# Shaping a minibinder against a Streptomyces UbiC transcription regulator-associated domain

An arginine stood out from a sheet in our target, a charged side chain among aromatic and aliphatic neighbours. That target was a UbiC transcription regulator-associated domain-containing protein from Streptomyces, and its partner was a 94-residue minibinder.

Target sequence: MTVPQASGTWSSRLLEFTTIPAGARVGRKLRLSPAAEIVYVARLRLVDGAPTAIEHLHIRADLVPTLSAQGLEAGDLYEHLREQHGVHVQSAVQAIEPTVVTRAEAELLDVPELSPALLFERLTSDTTGQPVEYIASSTRGDIQSAP

Starting binder: DDVRRIIIAIIAQIFRDMEEMFDLEVVFLEEDDDGTFTVTIDGQEVEFDLRIVEVDGKVIVTIDLSPGDLTIRVEFVFPPDGRPVTVTVVFSRR

A model of the two together, with the target as the first chain:
């Protein structure tokens, strides 16, 4: 029904911060071998304390050797890339499509299993054309026409 | 009107994402009386319209603007059966 807006107070809760192999799917997105490492970040986004979205960030590990959970909480990822590593985003492709939440997502978002959600996907590339980051986000609710 | 309000809300979110990714200052202004939208990007004012086409019962809304060295293309696809809209966005900076 409603896409999250700038209205209200946004906050985040870090759920996971770890370095893992990209795997087949993320590797294809980032043009990496499945064995190449990425930093995986999962976080819950809240508006006025209400869980609104779960974000899954996948960042090439070689681009962010100094990234920490505290560093990410203190600043924006794109700012960190620019300031600490000289990496500048040149392009991004984003898609939004309907989905349903998984059981784990339903619990985090405080909604029933298989509730409708919107999947936001974004792939960013740097000034050399290399992929930098792939984000998949499940946002509660959906976009619909008014009756 | 409610569809238009949803489109405006998503556009505003897209510009906020662009602001963060490209380190820009973006101010999105409301639609004026003739259906034209205005956005200011790092002080440069840009106008754009929604292009609306109906194909096979789908409604396709397209936004395409190229302020300065940026290119932004947004496509909304509204299915005929009332399912949620699908949106594709491409940003780039030369």
């Amino acid at each position: 029904m409603t896409v999250p807006q700038a209205s209200g107070t946004w906050s985040s809760r870090l759920l996971e911060f770890t370095t893992i192999p990209a795997g087949a799917r993320v590797g294809r997105k980032l043009r990496l071998s499945p064995a190449a490492e990425i930093v995986y970040v999962a976080r819950l986004r809240l508006v006025d304390g209400a869980p609104t979205a779960i974000e899954h960030l996948h960042i090439r590990a070689d681009l962010v050797p100094t990234l920490s959970a505290q560093g990410l909480e203190a600043g924006d990822l794109y700012e960190h890339l620019r300031e600490q590593h000289g990496v500048h985003v040149q392009s991004a492709v984003q898609a939004i499509e309907p989905t349903v939440v998984t059981r784990a997502e339903a619990e985090l978002l405080d909604v029933p299993e298989l509730s409708p959600a919107l999947l936001f996907e974004r792939l960013t590339s740097d000034t050399t054309g290399q992929p930098v980051e792939y984000i998949a986000s499940s946002t509660r609710g959906d976009i619909q026409s008014a009756p | 009107d409610d569809v238009r309000r949803i489109i405006i809300a998503i556009i505003a979110q897209i510009f906020r994402d662009m602001e963060e990714m490209f380190d820009l200052e973006v101010v999105f202004l409301e639609e004026d009386d003739d259906g034209t939208f205005t956005v200011t990007i790092d002080g440069q004012e840009v106008e754009f319209d929604l292009r609306i086409v109906e194909v096979d019962g789908k409604v396709i809304v397209t936004i395409d603007l190229s302020p300065g060295d940026l290119t932004i293309r947004v496509e909304f696809v509204f299915p005929p059966d009332g399912r949620p809209v699908t949106v594709t966005v491409v940003f780039s900076r030369r």

Every structure and binding effect here was inferred by computation, and none was observed experimentally.

The arginine was target Arg122, and the binder's first helix lay across it. The binder's seventh strand paired, backbone to backbone, with the target strand running from Gln90 to Ile96. Each mutant was built on the best design so far, which we will call the working design, and compared with it.

## E20D and M21N

In the binder's helix, Met21 rested against target Tyr78, Ala92 and Arg122, while Glu20 only grazed target Asp76, Tyr78 and Arg82. With E20D and M21N, predicted affinity decreased sharply.

The binder shifted, Asn21 kept only target Tyr78, and binder Phe22 lost its packing. A short amide probably could not replace methionine's nonpolar surface, although E20D may have shared the blame.

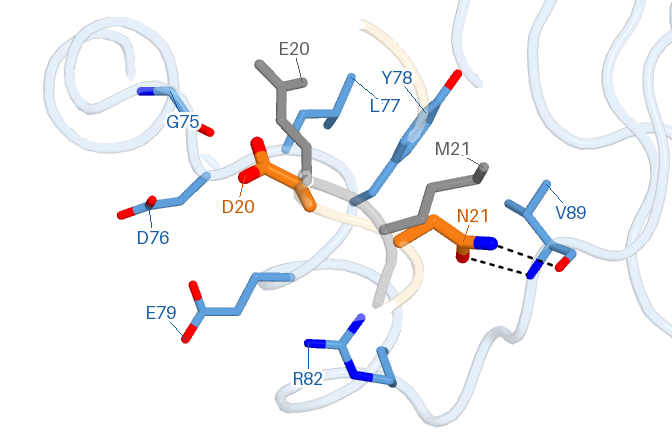
M21N and E20D near target Asp76, Tyr78 and Arg82, with the old binder overlaid on the new pose, old side chains gray, new ones orange and target residues blue. Throughout, dashed lines are the polar contacts of just the one model drawn; the description keeps to bonds found in a majority of the models.

## Q13L and M21F

M21F put a ring where methionine had met target Tyr78, Ala92 and Arg122, and Q13L replaced a helix residue with no lasting contact. Predicted affinity was about the same, so the working design stayed.

In a shifted pose, Phe21 retained those partners and added target Thr124, while Leu13 reached target Pro4 and Ala6. The patch apparently accepted a larger hydrophobic group.

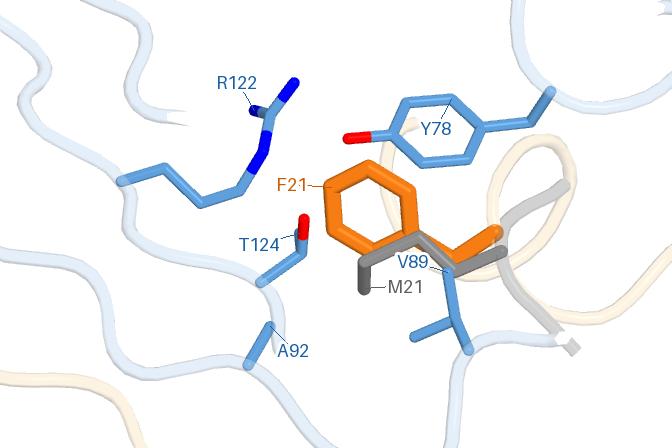
M21F among target Tyr78, Ala92, Arg122 and Thr124.

## I6L and D23V

Binder Ile6, early in the helix, touched target Ile143, and Asp23, in the following loop, formed a salt bridge with target Arg82. Substituting leucine and valine, respectively, was expected neither to help nor to hurt.

Both interactions disappeared, while binder Gln13 met target Phe120. Either the lost contacts were worth little or the new one compensated.

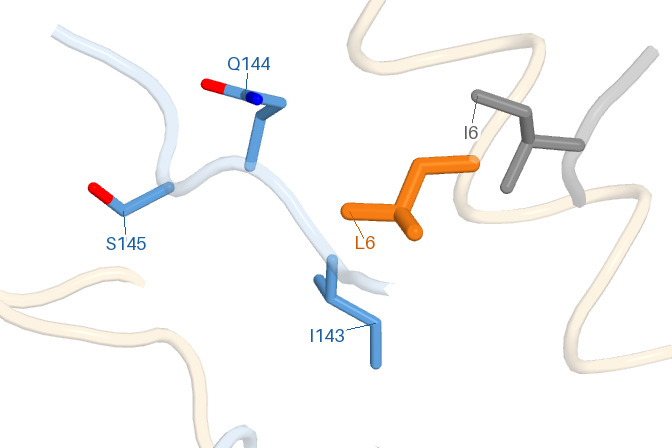
I6L beside target Ile143, Gln144 and Ser145.

## Q13Y and F22Y

This mutant placed tyrosines at the helix's unengaged Gln13 and at Phe22, which leaned on target Val89 and Gln90. It was expected to be a weaker binder.

Tyr13 found target Thr139, and Tyr22 traded the packing for a hydrogen bond to the backbone of target Val89 as the binder moved. Satisfying that hydroxyl may have pulled the ring out of place, though either tyrosine could have been responsible.

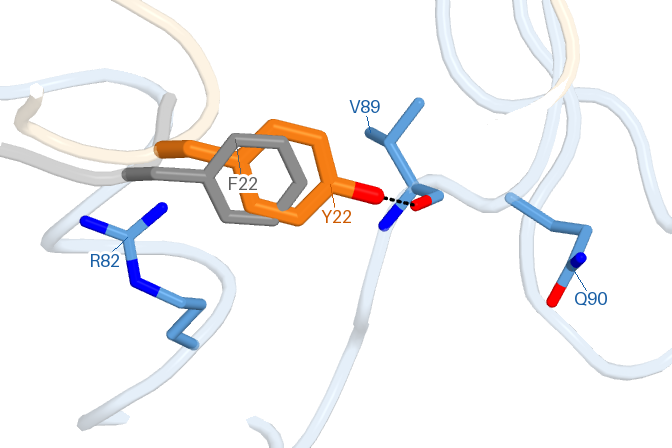
F22Y with target Arg82, Val89 and Gln90, the old binder overlaid on the new pose.

## V85I and V90D

On the binder's pairing strand, Val85 contacted target Ile143 and Val90 contacted target Val93. V85I and V90D left predicted affinity essentially unchanged.

Ile85 settled against target Pro98, and Asp90 merely brushed target Ala92. A strand held through its backbone could perhaps spare some side-chain packing.

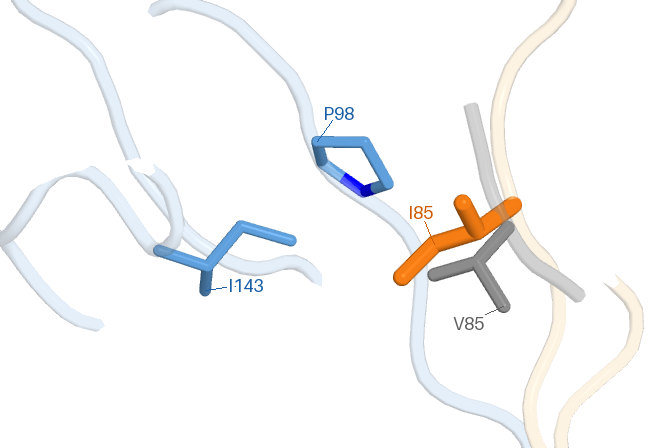
V85I with target Pro98 and Ile143, the old binder overlaid on the new pose.

## E20R and F22D

Back in the helix, E20R reversed a charge at the fringe of target Asp76, Tyr78 and Arg82, and F22D replaced the ring lying on target Val89 and Gln90. The mutant was inferior by the score.

Neither new side chain made much contact, and in the altered pose binder Met21 left target Ala92. As with tyrosine, added polarity at position 22 plausibly loosened this end of the helix, but the charge reversal was not tested alone.

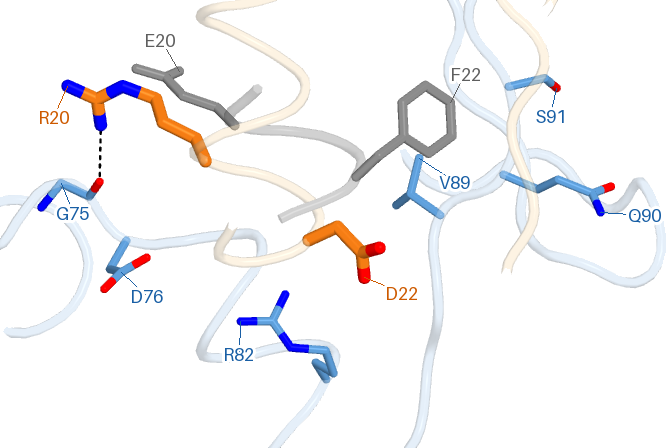
E20R and F22D near target Asp76, Arg82, Val89 and Gln90.

## R16L and T86W

The binder's helical Arg16 skimmed target Ala6 and Trp10, and its strand residue Thr86 skimmed target Ile96. After R16L and T86W, predicted affinity held steady.

Leu16 had no regular partner. Trp86 covered target Val93 and Ala95, but the binder shifted and lost packing on target Ile143, so gains and losses may have cancelled.

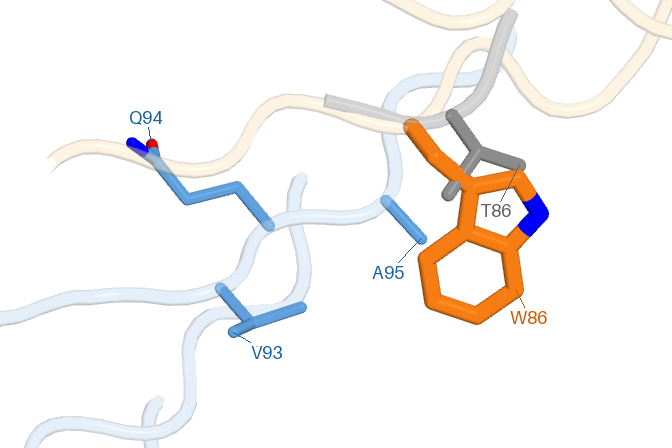
T86W by target Val93, Gln94 and Ala95, the old binder overlaid on the new pose.

## M21Q and V90W

M21Q presented an amide to methionine's partners, target Tyr78, Ala92 and Arg122, while V90W enlarged the strand residue touching target Val93. Together they were expected to hurt.

Trp90 lay against target Gln90 and Ser91 in a changed pose. Gln21 lost target Ala92 and Arg122, and binder Phe22 came loose. The resemblance to the asparagine mutant suggested that position 21 needed nonpolar character as well as length, although Trp90 could also have displaced Phe22.

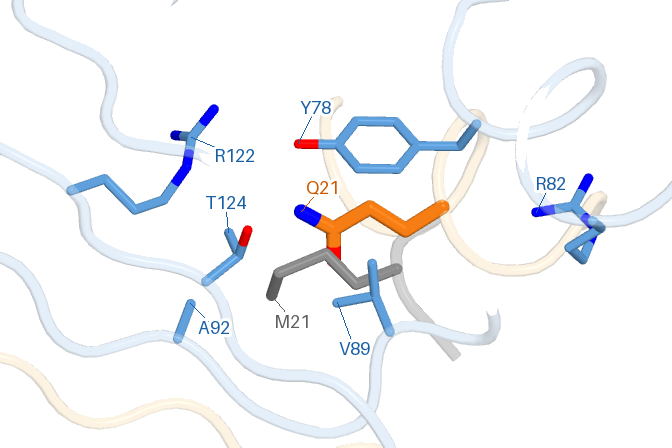
M21Q among target Tyr78, Arg82, Ala92 and Arg122.

## Q13W and V89H

Binder Gln13, still without a steady contact, became tryptophan, and binder Val89, paired with target Gln94, became histidine. By the score, this mutant was level with the working design.

Yet much had moved. Trp13 nestled among target Pro4, Ala6, Trp10, Phe120 and Thr139, and the strand slipped by two residues, pairing His89 with target Ala92. The new register may have offset any benefit from the large ring.

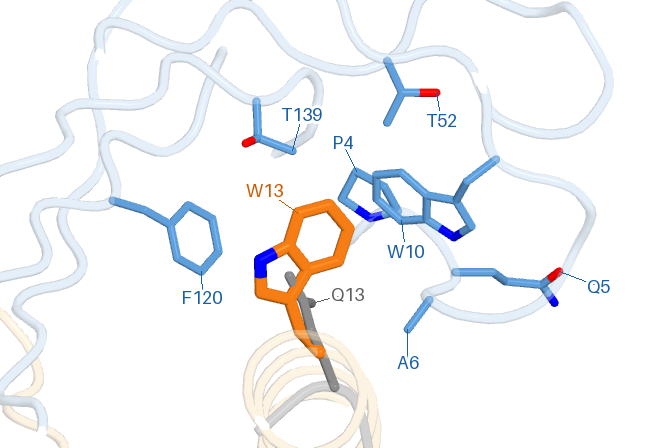
Q13W amid target Pro4, Ala6, Trp10, Phe120 and Thr139.

## R16I and S92P

R16I changed the helix residue that lightly touched target Ala6 and Trp10, and S92P changed the strand residue resting on target Ser91. Predicted affinity was far lower.

The binder could not be placed reliably, leaving no contacts to interpret. Proline lacks a backbone amide hydrogen and may have distorted the pairing strand, while branched isoleucine may have suited the helix poorly. The starting binder remained the working design.

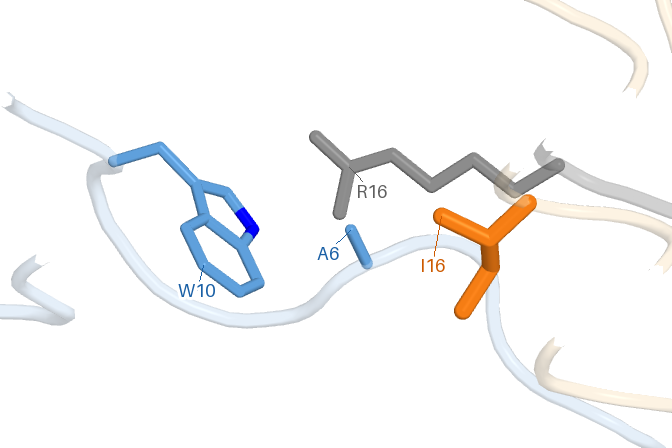
R16I with target Ala6 and Trp10.

## A9F and M21L

A9F added a ring where the helix had no persistent contact, and M21L put leucine in methionine's place against target Tyr78, Ala92 and Arg122. Predicted affinity increased, and this mutant became the working design.

Phe9 reached target Leu118 and Ile143, and Leu21 held target Tyr78 and Arg122. As the pose adjusted, binder Ile10, Gln13 and Ile14 met target Leu118, Phe120 and Ile96, respectively. Broader nonpolar packing along the helix was the likely reason, with each substitution's share unknown.

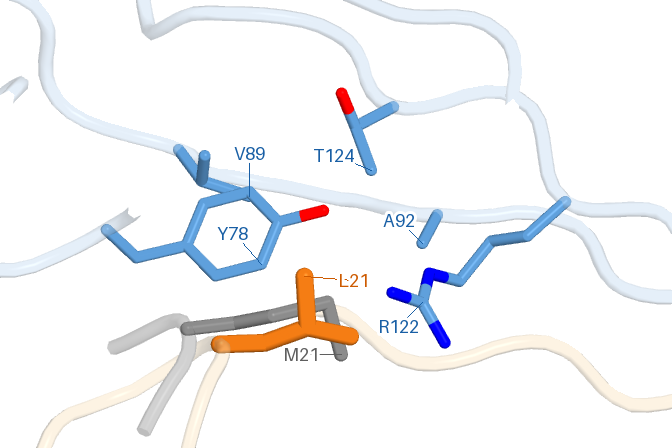
M21L among target Tyr78, Val89, Arg122 and Thr124.

## L21M and F28L

L21M restored methionine where leucine touched target Tyr78 and Arg122, and F28L altered a residue of the binder's first strand that grazed target Thr2. A weaker binder was expected from this pair, and neither substitution was kept.

Met21 regained target Ala92 and Leu28 met target Val3, but binder Phe22 lost target Val89. Leucine may have seated the neighbouring ring better, though F28L clouded the comparison.

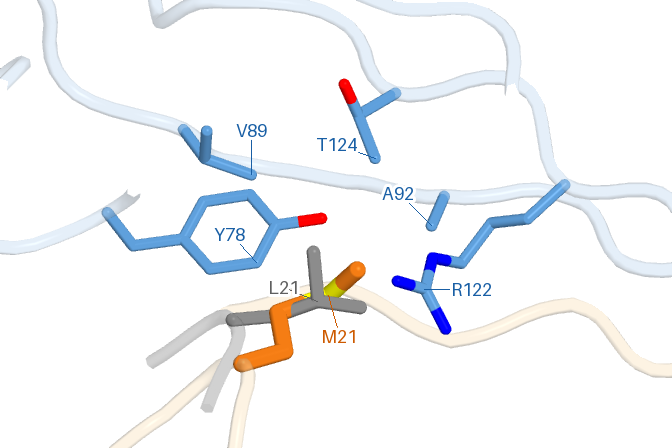
L21M among target Tyr78, Val89, Ala92 and Arg122.

## A12T and F91M

The helix's Ala12 sat against target Gln5, and the pairing strand's Phe91 both packed against target Ala92 and bonded to its backbone. With A12T and F91M the mutant was superior by the score, and both were carried forward.

Thr12 only brushed target Val3 and Ala6, and Met91 kept just the backbone pairing. Binder Glu20 gained a backbone hydrogen bond to target Arg82 but lost a salt bridge to target Arg45. These contacts did not explain the gain.

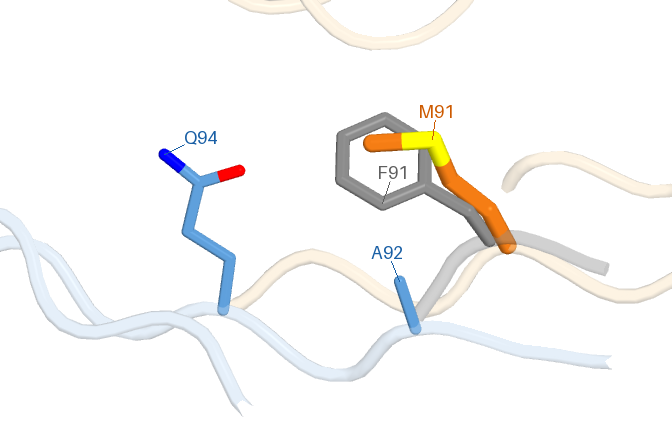
F91M beside target Ala92 and Gln94.

## D17Q and P84L

In mid-helix, binder Asp17 formed a salt bridge with target Arg122 and a hydrogen bond with target Gln94. Binder Pro84, in a loop, lay on target Pro98. D17Q and P84L were expected to help, and both entered the working design.

Gln17 hydrogen-bonded to both of aspartate's partners and also packed against the arginine, while Leu84 made only glancing contacts. Binder Arg16 gained a hydrogen bond to the backbone of target Ala6. A longer, neutral amide may have fitted better and been cheaper to remove from water, but replacing proline could also have relaxed the loop.

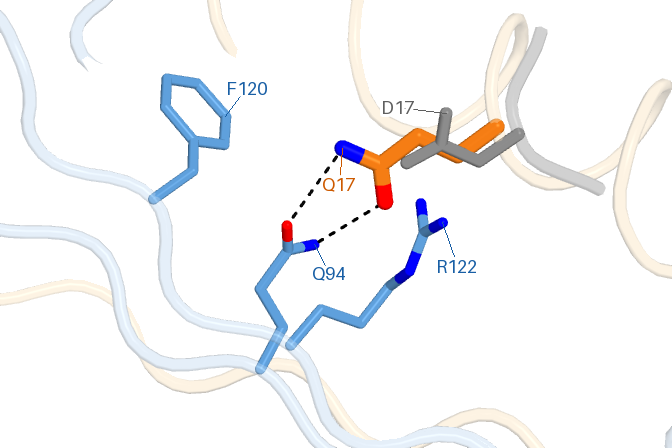
D17Q with target Gln94, Phe120 and Arg122.

## R16H and V87A

Binder Arg16 now lay against target Ala6 and Trp10, and binder Val87 paired with target Ile96. R16H and V87A made no appreciable difference to predicted affinity and were not adopted.

His16 kept only target Trp10, whereas Ala87 preserved both pairing and packing. The backbone seemed to matter more than side-chain size at this strand position.

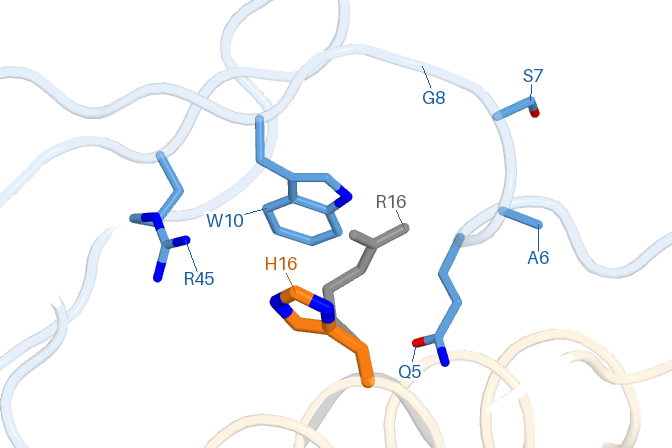
R16H near target Ala6, Trp10 and Arg45.

## R16H and T88L

Histidine again replaced the arginine on target Ala6 and Trp10, now with leucine for binder Thr88, a strand residue that scarcely reached target Gln94. The mutant was expected to bind about equally well, and the working design stood.

His16 stayed on target Trp10, and Leu88 remained peripheral. Both histidine mutants suggested that the hydrogen bond to target Ala6 was dispensable.

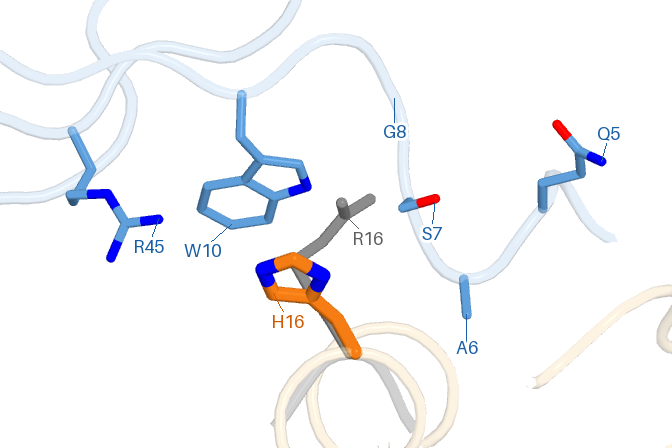
R16H with target Gln5, Ala6, Ser7 and Trp10.

## What this target wanted

The best design carried A9F, A12T, D17Q, M21L, P84L and F91M. Its predicted affinity was far higher than the starting binder's, and its interface was modelled with confidence.

Final binder: DDVRRIIIFIITQIFRQMEELFDLEVVFLEEDDDGTFTVTIDGQEVEFDLRIVEVDGKVIVTIDLSPGDLTIRVEFVFPPDGRLVTVTVVMSRR

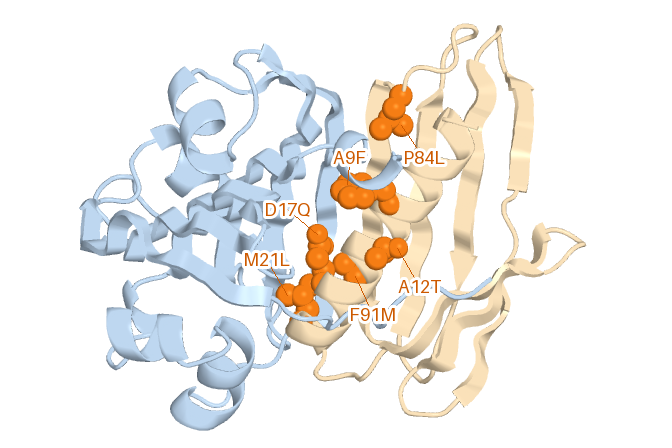
The whole final complex, with the target pale blue, the binder pale orange and side chains that differ from the start as orange spheres.

The predictions favored a binder strand paired along the target's sheet, with binder positions 87, 89, 91 and 93 bonding to the backbones of target Ile96, Gln94, Ala92 and Gln90. Many side chains were tolerated along that strand.

On the helix, they favored nonpolar residues at binder positions 9 and 10 against target Leu118, glutamine at 17 for target Gln94 and Arg122, leucine at 21 against target Tyr78 and Arg122, and phenylalanine at 22 on target Val89 and Gln90. Extra contacts from larger residues at 13 brought no evident reward.

Because substitutions came in pairs, each preference remained an inference. With that caution, the predictions argued against amides at binder position 21, a hydroxyl or a negative charge at 22, and proline within the pairing strand.